Mutating a minibinder against the glycerol operon regulatory protein from Eggerthellaceae

Target sequence: MEGQNVQALERAFDVLETLSETHGGIGLSTLAQKTGLSKSTAHRILKTMLERGYAEKTLDGSYKLGSHLFELMSNHIDSLELQVEAQPYMAALERALHLPAYLGVLDGPYVSIIGKEATHKADEDFTRVGKRYPAHCSSMGKCLLACLSAEELEEALCDFGFEAHTANTITRRRDFVTHLRQVRRRGWAMDHEESELNHRCVAAPIFDFSGKAIASIGVSGSNDDLPDGRIDEVAQYVVRAAQRTSKCMGYVE

Starting binder sequence: SPRFRFLARQFRRWLRLTNDPDQKFLLFQIILYRIRELGELFHGDDRALDRAIRTARRIYREAQ

In silico complex, binder last:
């Protein structure tokens, strides 16, 4: 049982790898020969790949790698470059504000933290790289959701339960959408003790070259760290850090 | 177009990170995908799109 490979999947990888080695496209007969498959088996695998966008036909009827594969790699490259480009601005936020700074991405109904800068404090368990946080009560989730079109937002919210974490958590979809309009207009979001009492976060969106919001940069702290009178100043720092990071990612306003 | 110029600079940077011809070819396909994505978003500027594609091809050939 263990160690047994799925033969159809191995054949699909062989086809995919053969396509990747053939820069100009490859005919069915040659592909079948190189992979050791019958023409009918190779054709069935290619048909599935064509449907999913992992293969494409050229004008002369040959086969090549499909655009979906390059889309996946483009998104992956954005993630890698984002962490590098955001690092100095997270460090600048932490230095200027004396608050831990974070980098997060949407992952369904959650935000995943992919970067942290906290040189003034011991690492705390509240916000950690690799943890996921409900997007509806996080500043990072709210600022990213606010950048979606109405249709994209409707689809994203299908999986949201709007679980109450505190008395301040927004638990009704209509109220949440109204709140996101305010977030979109001002360009930043706040978690105002919505995820946990005595916890506040301010975050702003990072855009890439295509104009898509791909991540959020922000800071967090207690009520004492982020009192009401400090919020506007903190938001200005966070928005500027997000704008500078976006410029590095090719965003043009 | 500043977005197309950003992509050209990005592609040159990627190509300097590898000497493997198969990796260079895959990077070329990825940058062409990004160029075409921009062309779809800002349709109606087909000349700029064509220039960006030709520029990427030239960069790729020079890196061979």
């Amino acid at each position: 049982m263990e160690g047994q490979n799925v033969q159809a999947l191995e054949r699909a990888f062989d086809v995919l790898e053969t396509l990747s080695e053939t820069h100009g496209g490859i005919g069915l007969s040659t592909l079948a020969q190189k992979t050791g498959l019958s023409k009918s088996t190779a054709h069935r695998i290619l048909k599935t790949m064509l449907e999913r966008g992992y293969a494409e036909k050229t004008l002369d009827g040959s086969y090549k790698l499909g655009s979906h594969l390059f889309e996946l790699m483009s998104n992956h490259i954005d993630s890698l470059e984002l962490q590098v480009e955001a690092q100095p601005y997270m460090a600048a936020l932490e230095r200027a504000l004396h608050l831990p700074a974070y980098l997060g991405v949407l992952d369904g109904p959650y935000v995943s933290i992919i970067g942290k800068e906290a040189t003034h404090k011991a690492d705390e368990d509240f916000t950690r790289v690799g943890k996921r946080y409900p997007a509806h009560c996080s500043s990072m989730g709210k600022c990213l959701l606010a950048c979606l079109s109405a249709e994209e937002l409707e689809e994203a919210l299908c999986d949201f339960g709007f679980e109450a974490h505190t008395a301040n958590t927004i638990t009704r979809r209509r109220d949440f959408v109204t709140h996101l309009r305010q977030v979109r207009r001002r360009g930043w979001a706040m978690d105002h003790e919505e995820s946990e009492l005595n916890h506040r976060c301010v975050a702003a969106p990072i855009f890439d070259f295509s104009g898509k919001a791909i991540a959020s940069i922000g800071v967090s702290g207690s009520n004492d760290d982020l009192p009401d009178g400090r919020i506007d100043e903190v938001a200005q720092y966070v928005v500027r850090a997000a704008q500078r990071t976006s410029k590095c990612m090719g965003y043009v306003e | 177009s500043p977005r197309f110029r950003f992509l050209a600079r990005q592609f040159r940077r990627w190509l300097r990170l590898t000497n493997d011809p198969d990796q260079k070819f895959l990077l070329f396909q990825i940058i062409l995908y990004r160029i075409r994505e921009l062309g779809e978003l800002f349709h109606g500027d087909d000349r700029a799109l064509d220039r960006a594609i030709r520029t990427a091809r030239r960069i790729y050939r020079e890196a061979q």

All structures and binding outcomes here are predicted by a computer model, and none is measured.

1. Q: With the starting binder as the parent sequence, what does R34N+E37H do?
A: Predicted affinity decreases sharply, and the mutant is dropped. Arg34, on the binder's second helix, forms a salt bridge with target Asp78, hydrogen-bonds to the side chain and backbone of Ser74, and lies against Phe209. Binder Glu37 only grazes that phenylalanine. The model cannot place the mutant reliably, but a short, neutral asparagine is unlikely to replace the arginine's network. E37H may also contribute.

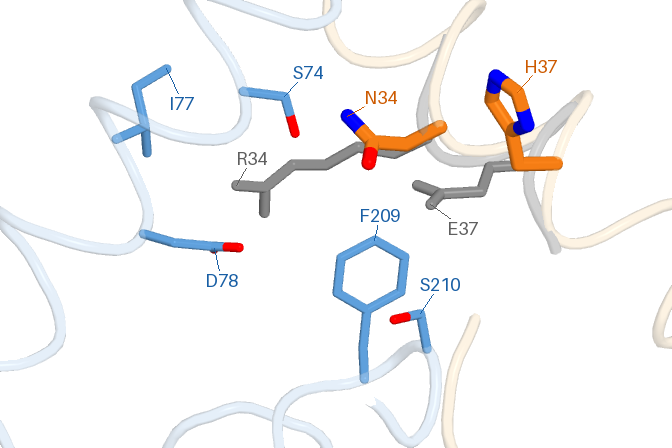
R34N+E37H overlaid on the parent pose near target Ser74, Asp78 and Phe209, with old side chains gray, new ones orange and target residues blue. Dashes in these pictures mark polar contacts in a single prediction; the description keeps to bonds found in a majority of the models.

2. Q: How does W14R+F25H compare with the parent sequence?
A: It is far less likely to bind, by the model. Trp14, on the binder's first helix, rests against target Ile77 and hydrogen-bonds to Glu81, while binder Phe25, on the second, meets target His23. The mutant has no dependable structure. Both replacements are more polar and may sacrifice nonpolar packing, though their effects cannot be separated.

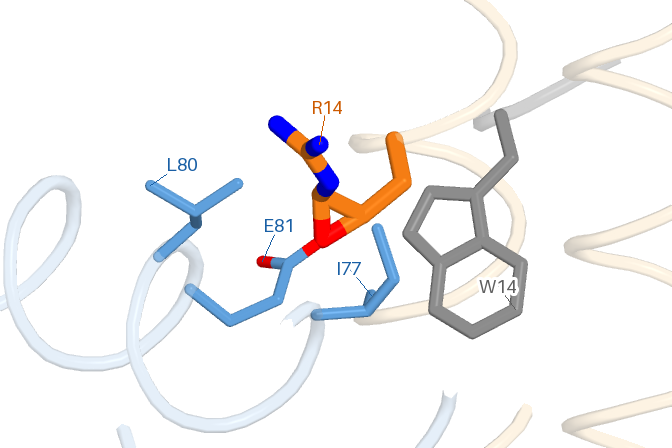
W14R beside target Ile77, Leu80 and Glu81.

3. Q: What follows from Y33W+L38V, both on the second helix?
A: Predicted affinity increases, and this mutant becomes the parent sequence. Binder Trp33 keeps the tyrosine's contacts with target Phe70, Glu71 and Ser74 and adds Ser67. Binder Val38 touches target Phe209, as leucine does. The larger ring plausibly helps by covering more of the target helix. The gain comes despite lost hydrogen bonds from binder Arg3 to the target's Phe209 backbone and from binder Asp22 to target His23.

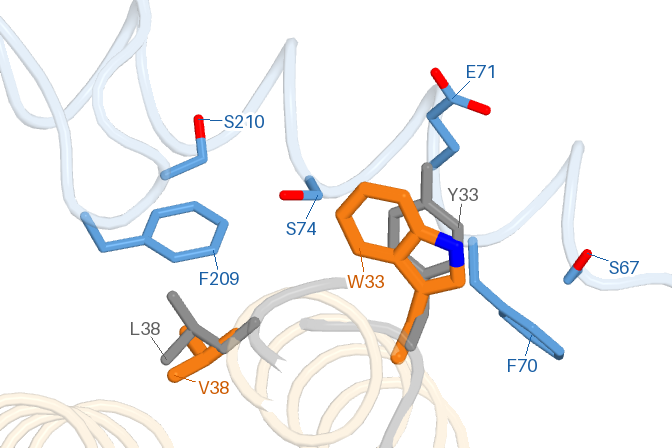
Y33W+L38V with target Ser67, Phe70, Glu71, Ser74 and Phe209.

4. Q: What happens when I30W+R34Y adds aromatic rings to that helix?
A: Predicted affinity decreases greatly, so the parent sequence stays. Binder Ile30 sits among target Phe70, Met73, Ser74 and Ile77, where tryptophan may be too bulky. Tyrosine at binder position 34 cannot supply a positive charge for target Asp78. Either could explain why the model finds no convincing complex.

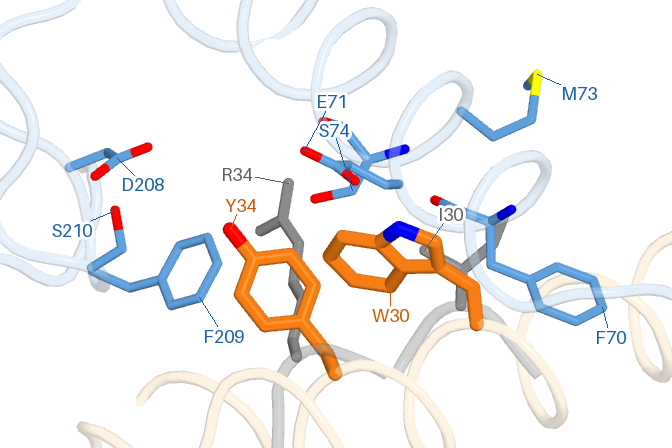
I30W+R34Y overlaid on the parent pose near target Phe70, Met73, Ser74 and Phe209.

5. Q: What is the effect of F25W alone?
A: The mutant is more likely to bind, by the model, and is carried forward. Binder Trp25 retains the phenylalanine's contact with target His23 and also reaches Leu65, on a target strand. Its larger ring system probably buries more nonpolar surface by spanning the two.

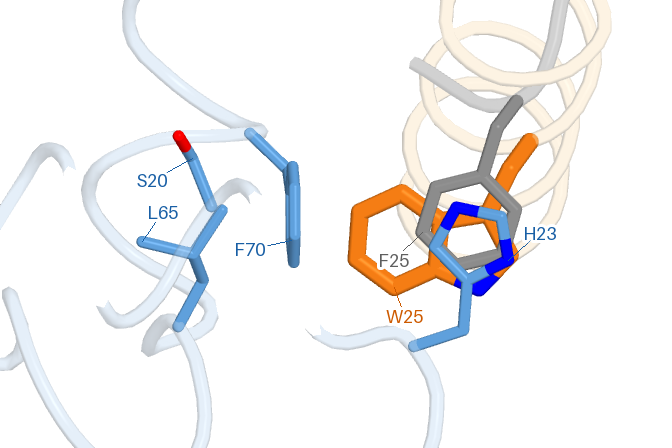
F25W near target His23, Leu65 and Phe70.

6. Q: How does R13K+R34I fare?
A: There is a large decrease in predicted affinity, and neither mutation is kept. Binder Arg13 forms a salt bridge with target Glu81, which lysine could in principle preserve. Isoleucine in place of binder Arg34 has no side-chain group to bond with target Ser74 or Asp78. That makes R34I the likelier cause, although the mutant's placement is too uncertain to show it.

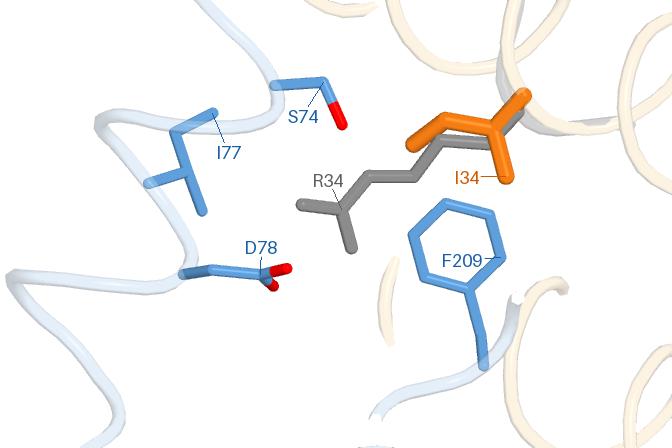
R34I overlaid on the parent pose beside target Ser74, Asp78 and Phe209.

7. Q: What does L7M+W33Y do to the parent sequence?
A: Predicted affinity decreases, so binder Leu7 and Trp33 remain. Methionine touches target Phe209 just as leucine does, whereas the restored tyrosine gives up target Ser67. This fits a preference for the wider ring at position 33, though a cost from L7M is not excluded.

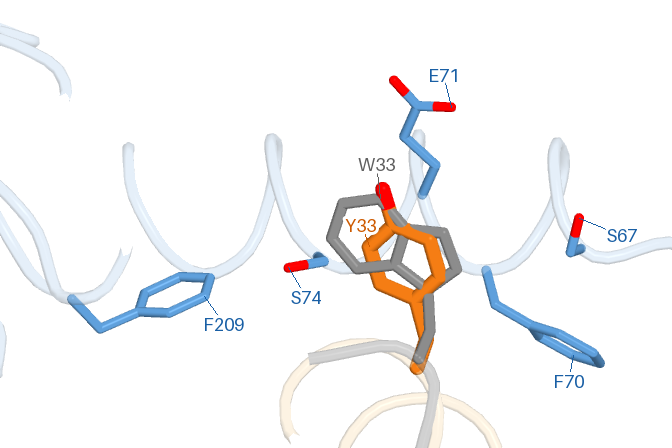
W33Y against target Ser67, Phe70, Glu71 and Ser74.

8. Q: What is the result of R34D+L41A?
A: By the model, the mutant is much less likely to bind, and it is set aside with no trustworthy structure. Aspartate replaces the positive partner of target Asp78 with a negative charge that probably repels it. Shortening binder Leu41 may also remove its contact with Ser210 in a target loop.

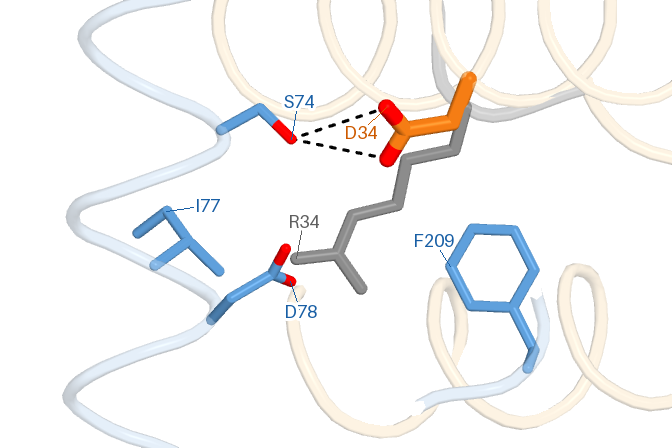
R34D near target Ser74, Asp78 and Phe209.

9. Q: What does P2E do at the start of the first helix?
A: Predicted affinity is essentially unchanged, and the parent sequence keeps Pro2. Proline and glutamate both lie against target Val252. Since such different side chains fare alike, this contact seems to demand little specific chemistry.

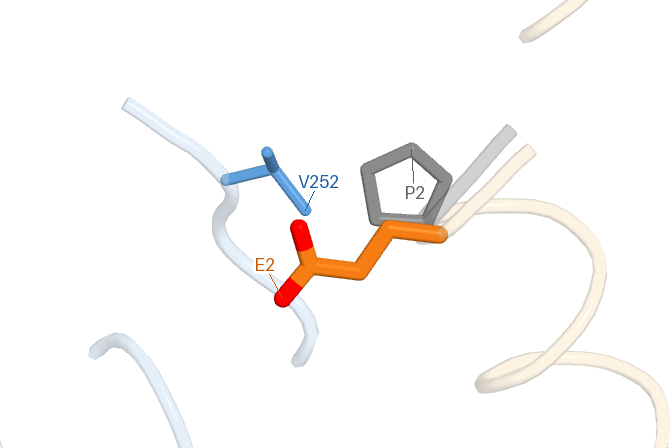
P2E beside target Val252.

10. Q: How does the model respond to W14M+D22Q?
A: Predicted affinity decreases steeply, and the mutant is discarded. Methionine might still reach target Ile77, but it lacks the ring NH that binder Trp14 offers to target Glu81. Binder Asp22 again hydrogen-bonds to target His23 in this parent sequence, and glutamine could disturb that. Without a reliable complex, both explanations remain open.

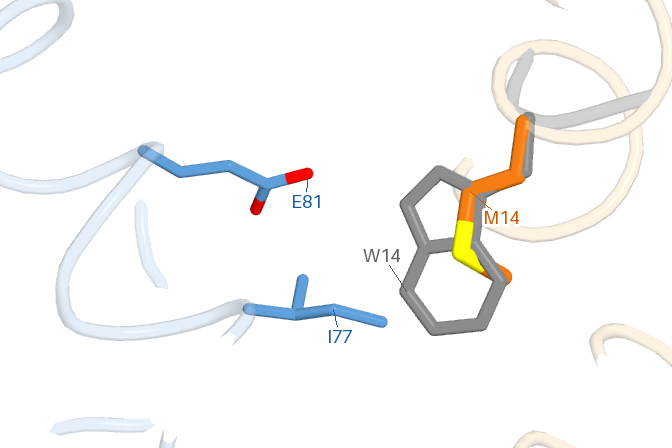
W14M overlaid on the parent pose near target Ile77 and Glu81.

11. Q: What comes of L26M+I30V on the second helix?
A: Predicted affinity increases, and both mutations enter the parent sequence. Binder Met26 meets target Phe70, as leucine does. Binder Val30 keeps target Phe70, Met73 and Ser74 but no longer reaches Ile77. These contacts do not explain the gain. A flexible methionine and a smaller valine may let the helices settle together better.

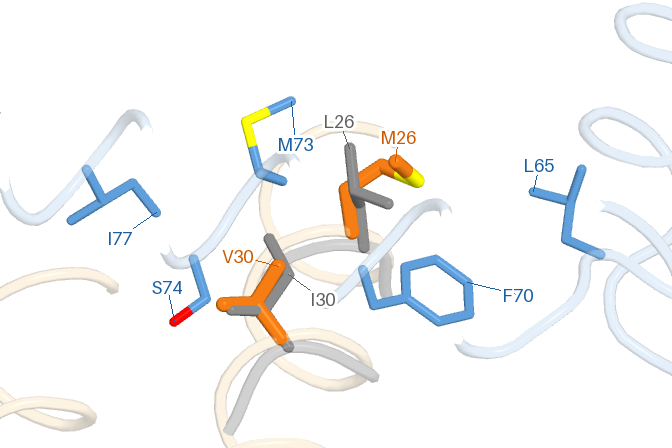
L26M+I30V with target Phe70, Met73, Ser74 and Ile77.

12. Q: What does W25H do on its own?
A: The model rates it less likely to bind, so binder Trp25 stays. Histidine loses target Leu65 and only brushes His23. Together with mutant 5, this suggests that the position benefits from a large, mostly nonpolar ring.

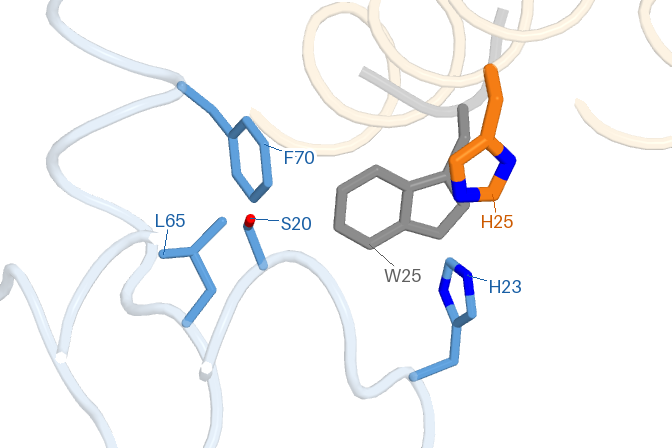
W25H near target His23, Leu65 and Phe70.

13. Q: How does W33T compare with the parent sequence?
A: Predicted affinity decreases, and the mutation is not retained. Threonine holds on to target Glu71 but loses Ser67, Phe70 and Ser74. A contact gained between binder Phe6 and target Phe209 does not make up the difference. This single mutation supports the idea that broad coverage matters at position 33.

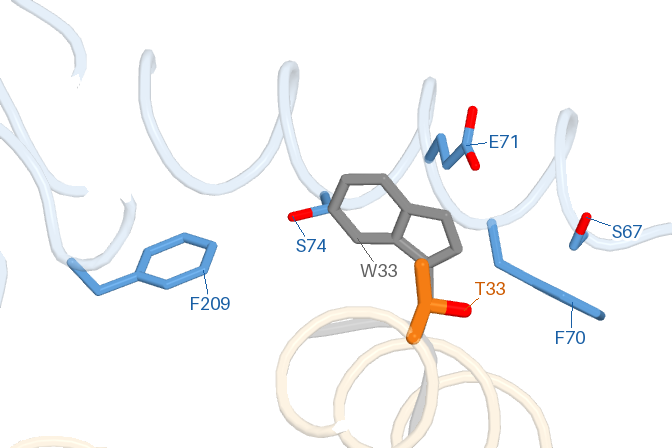
W33T with target Ser67, Phe70, Glu71 and Ser74.

14. Q: What happens with F6M+L27I, one mutation on each contacting helix?
A: The mutant is far less likely to bind, by the model, and is dropped. Binder Phe6 lies against target Cys248, Met249 and Gly250 at the end of a helix, while binder Leu27 hardly reaches target Ile77. Losing the flat ring may weaken packing, and a beta-branched isoleucine may strain the binder's helix. No dependable structure is available to distinguish these.

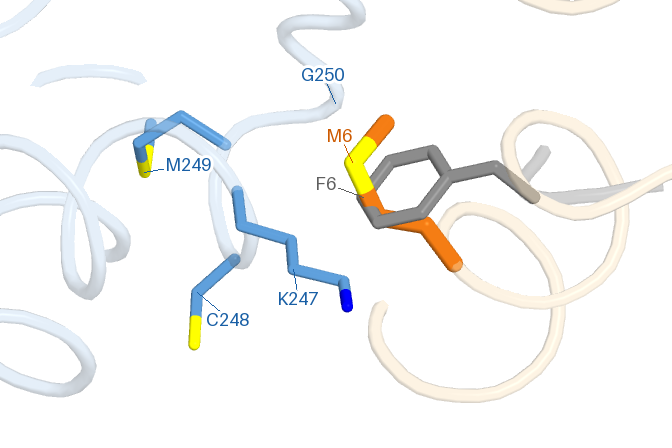
F6M beside target Cys248, Met249 and Gly250.

15. Q: What is the effect of W14A+W33S?
A: Predicted affinity decreases sharply, leaving the parent sequence as it is. The model cannot settle on a binding arrangement. Alanine presumably forfeits the contacts of binder Trp14 with target Ile77 and Glu81, and serine is probably too small to cover the target helix from Ser67 to Ser74.

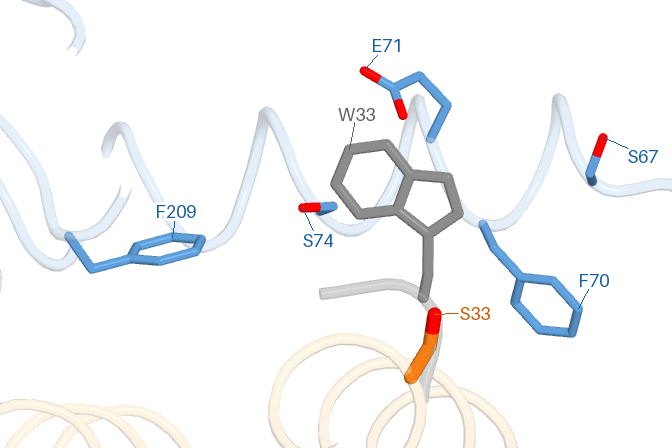
W33S near target Ser67, Phe70, Glu71 and Ser74.

16. Q: How does R34A+F42W fare?
A: Binding becomes much less likely, by the model, and neither mutation is adopted. Alanine cannot reproduce the bonds from binder Arg34 to target Ser74 and Asp78. Binder Phe42 touches target Ser210, and tryptophan might crowd that loop, but the uncertain complex says little about F42W itself.

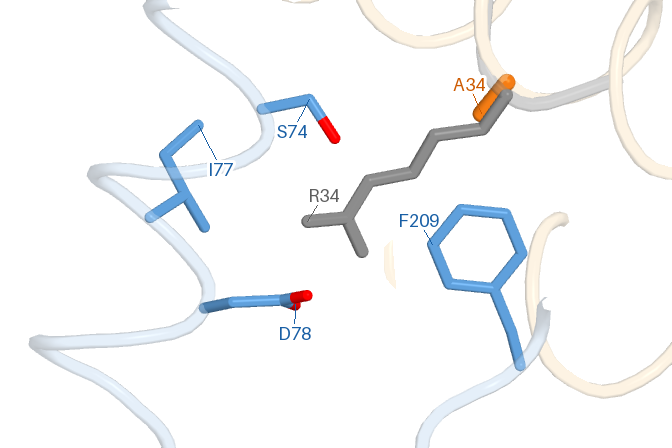
R34A overlaid on the parent pose beside target Ser74, Asp78 and Phe209.

17. Q: What does R34M do alone?
A: Predicted affinity decreases greatly, and binder Arg34 stays. Methionine is long and flexible enough that it might rest on target Phe209, yet the model finds no reliable placement. Since nothing else changes, the arginine's charge and hydrogen bonds to target Asp78 and Ser74 appear crucial. Their loss could also account for every earlier mutant at this position.

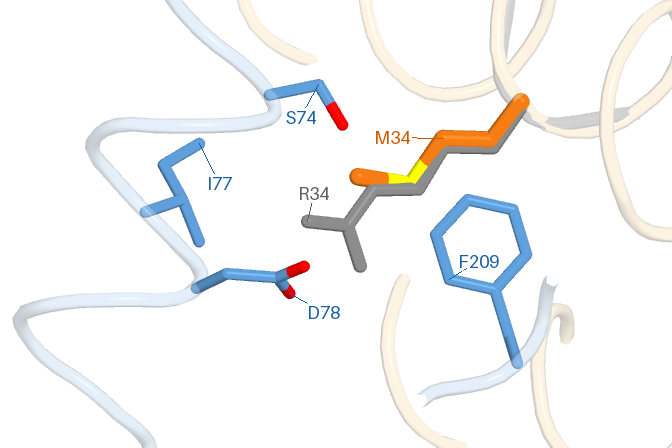
R34M overlaid on the parent pose near target Ser74, Asp78 and Phe209.

The best design overall is mutant 11, which carries F25W+L26M+I30V+Y33W+L38V. Its predicted affinity is far higher than the starting binder's, and its interface is modelled with confidence.

Final binder sequence: SPRFRFLARQFRRWLRLTNDPDQKWMLFQVILWRIREVGELFHGDDRALDRAIRTARRIYREAQ

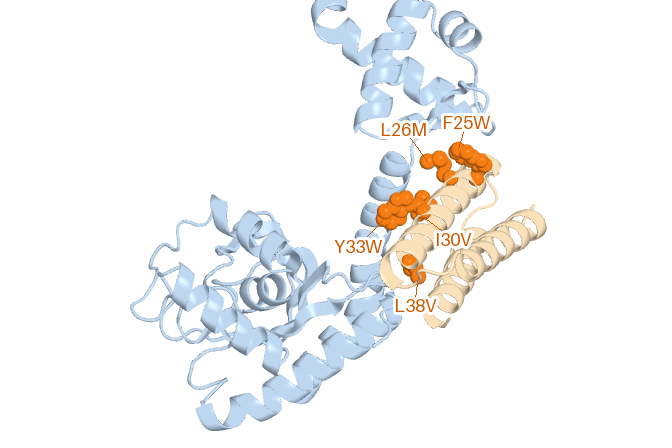
The final complex, with the target pale blue, the binder pale orange and the side chains that differ from the start as orange spheres.

The predictions favor, most clearly, an arginine at binder position 34 to engage target Ser74, Asp78 and Phe209. They also favor tryptophan at binder position 33, covering the target helix from Ser67 to Ser74, and at position 25, spanning target His23 and Leu65. Between these, binder Met26 and Val30, favored as a pair, provide moderate nonpolar bulk beside target Phe70. Binder Val38, Leu41 and Phe42 line the target loop at Phe209 and Ser210, though none is tested alone.

On the first helix, the predictions favor keeping binder Trp14 against target Ile77 and Glu81, with binder Gln10 and Arg13 as further polar partners for that glutamate, and binder Phe6 against target Cys248 to Gly250. The evidence for both rings comes only from paired mutations. Binder position 2 accepts either proline or glutamate.

By the model, the changes to avoid are a neutral or acidic residue at position 34 and smaller side chains at 25 or 33. Replacing the rings at 6 or 14, or adding a bulky one at 30, also looks unfavorable, with less certainty.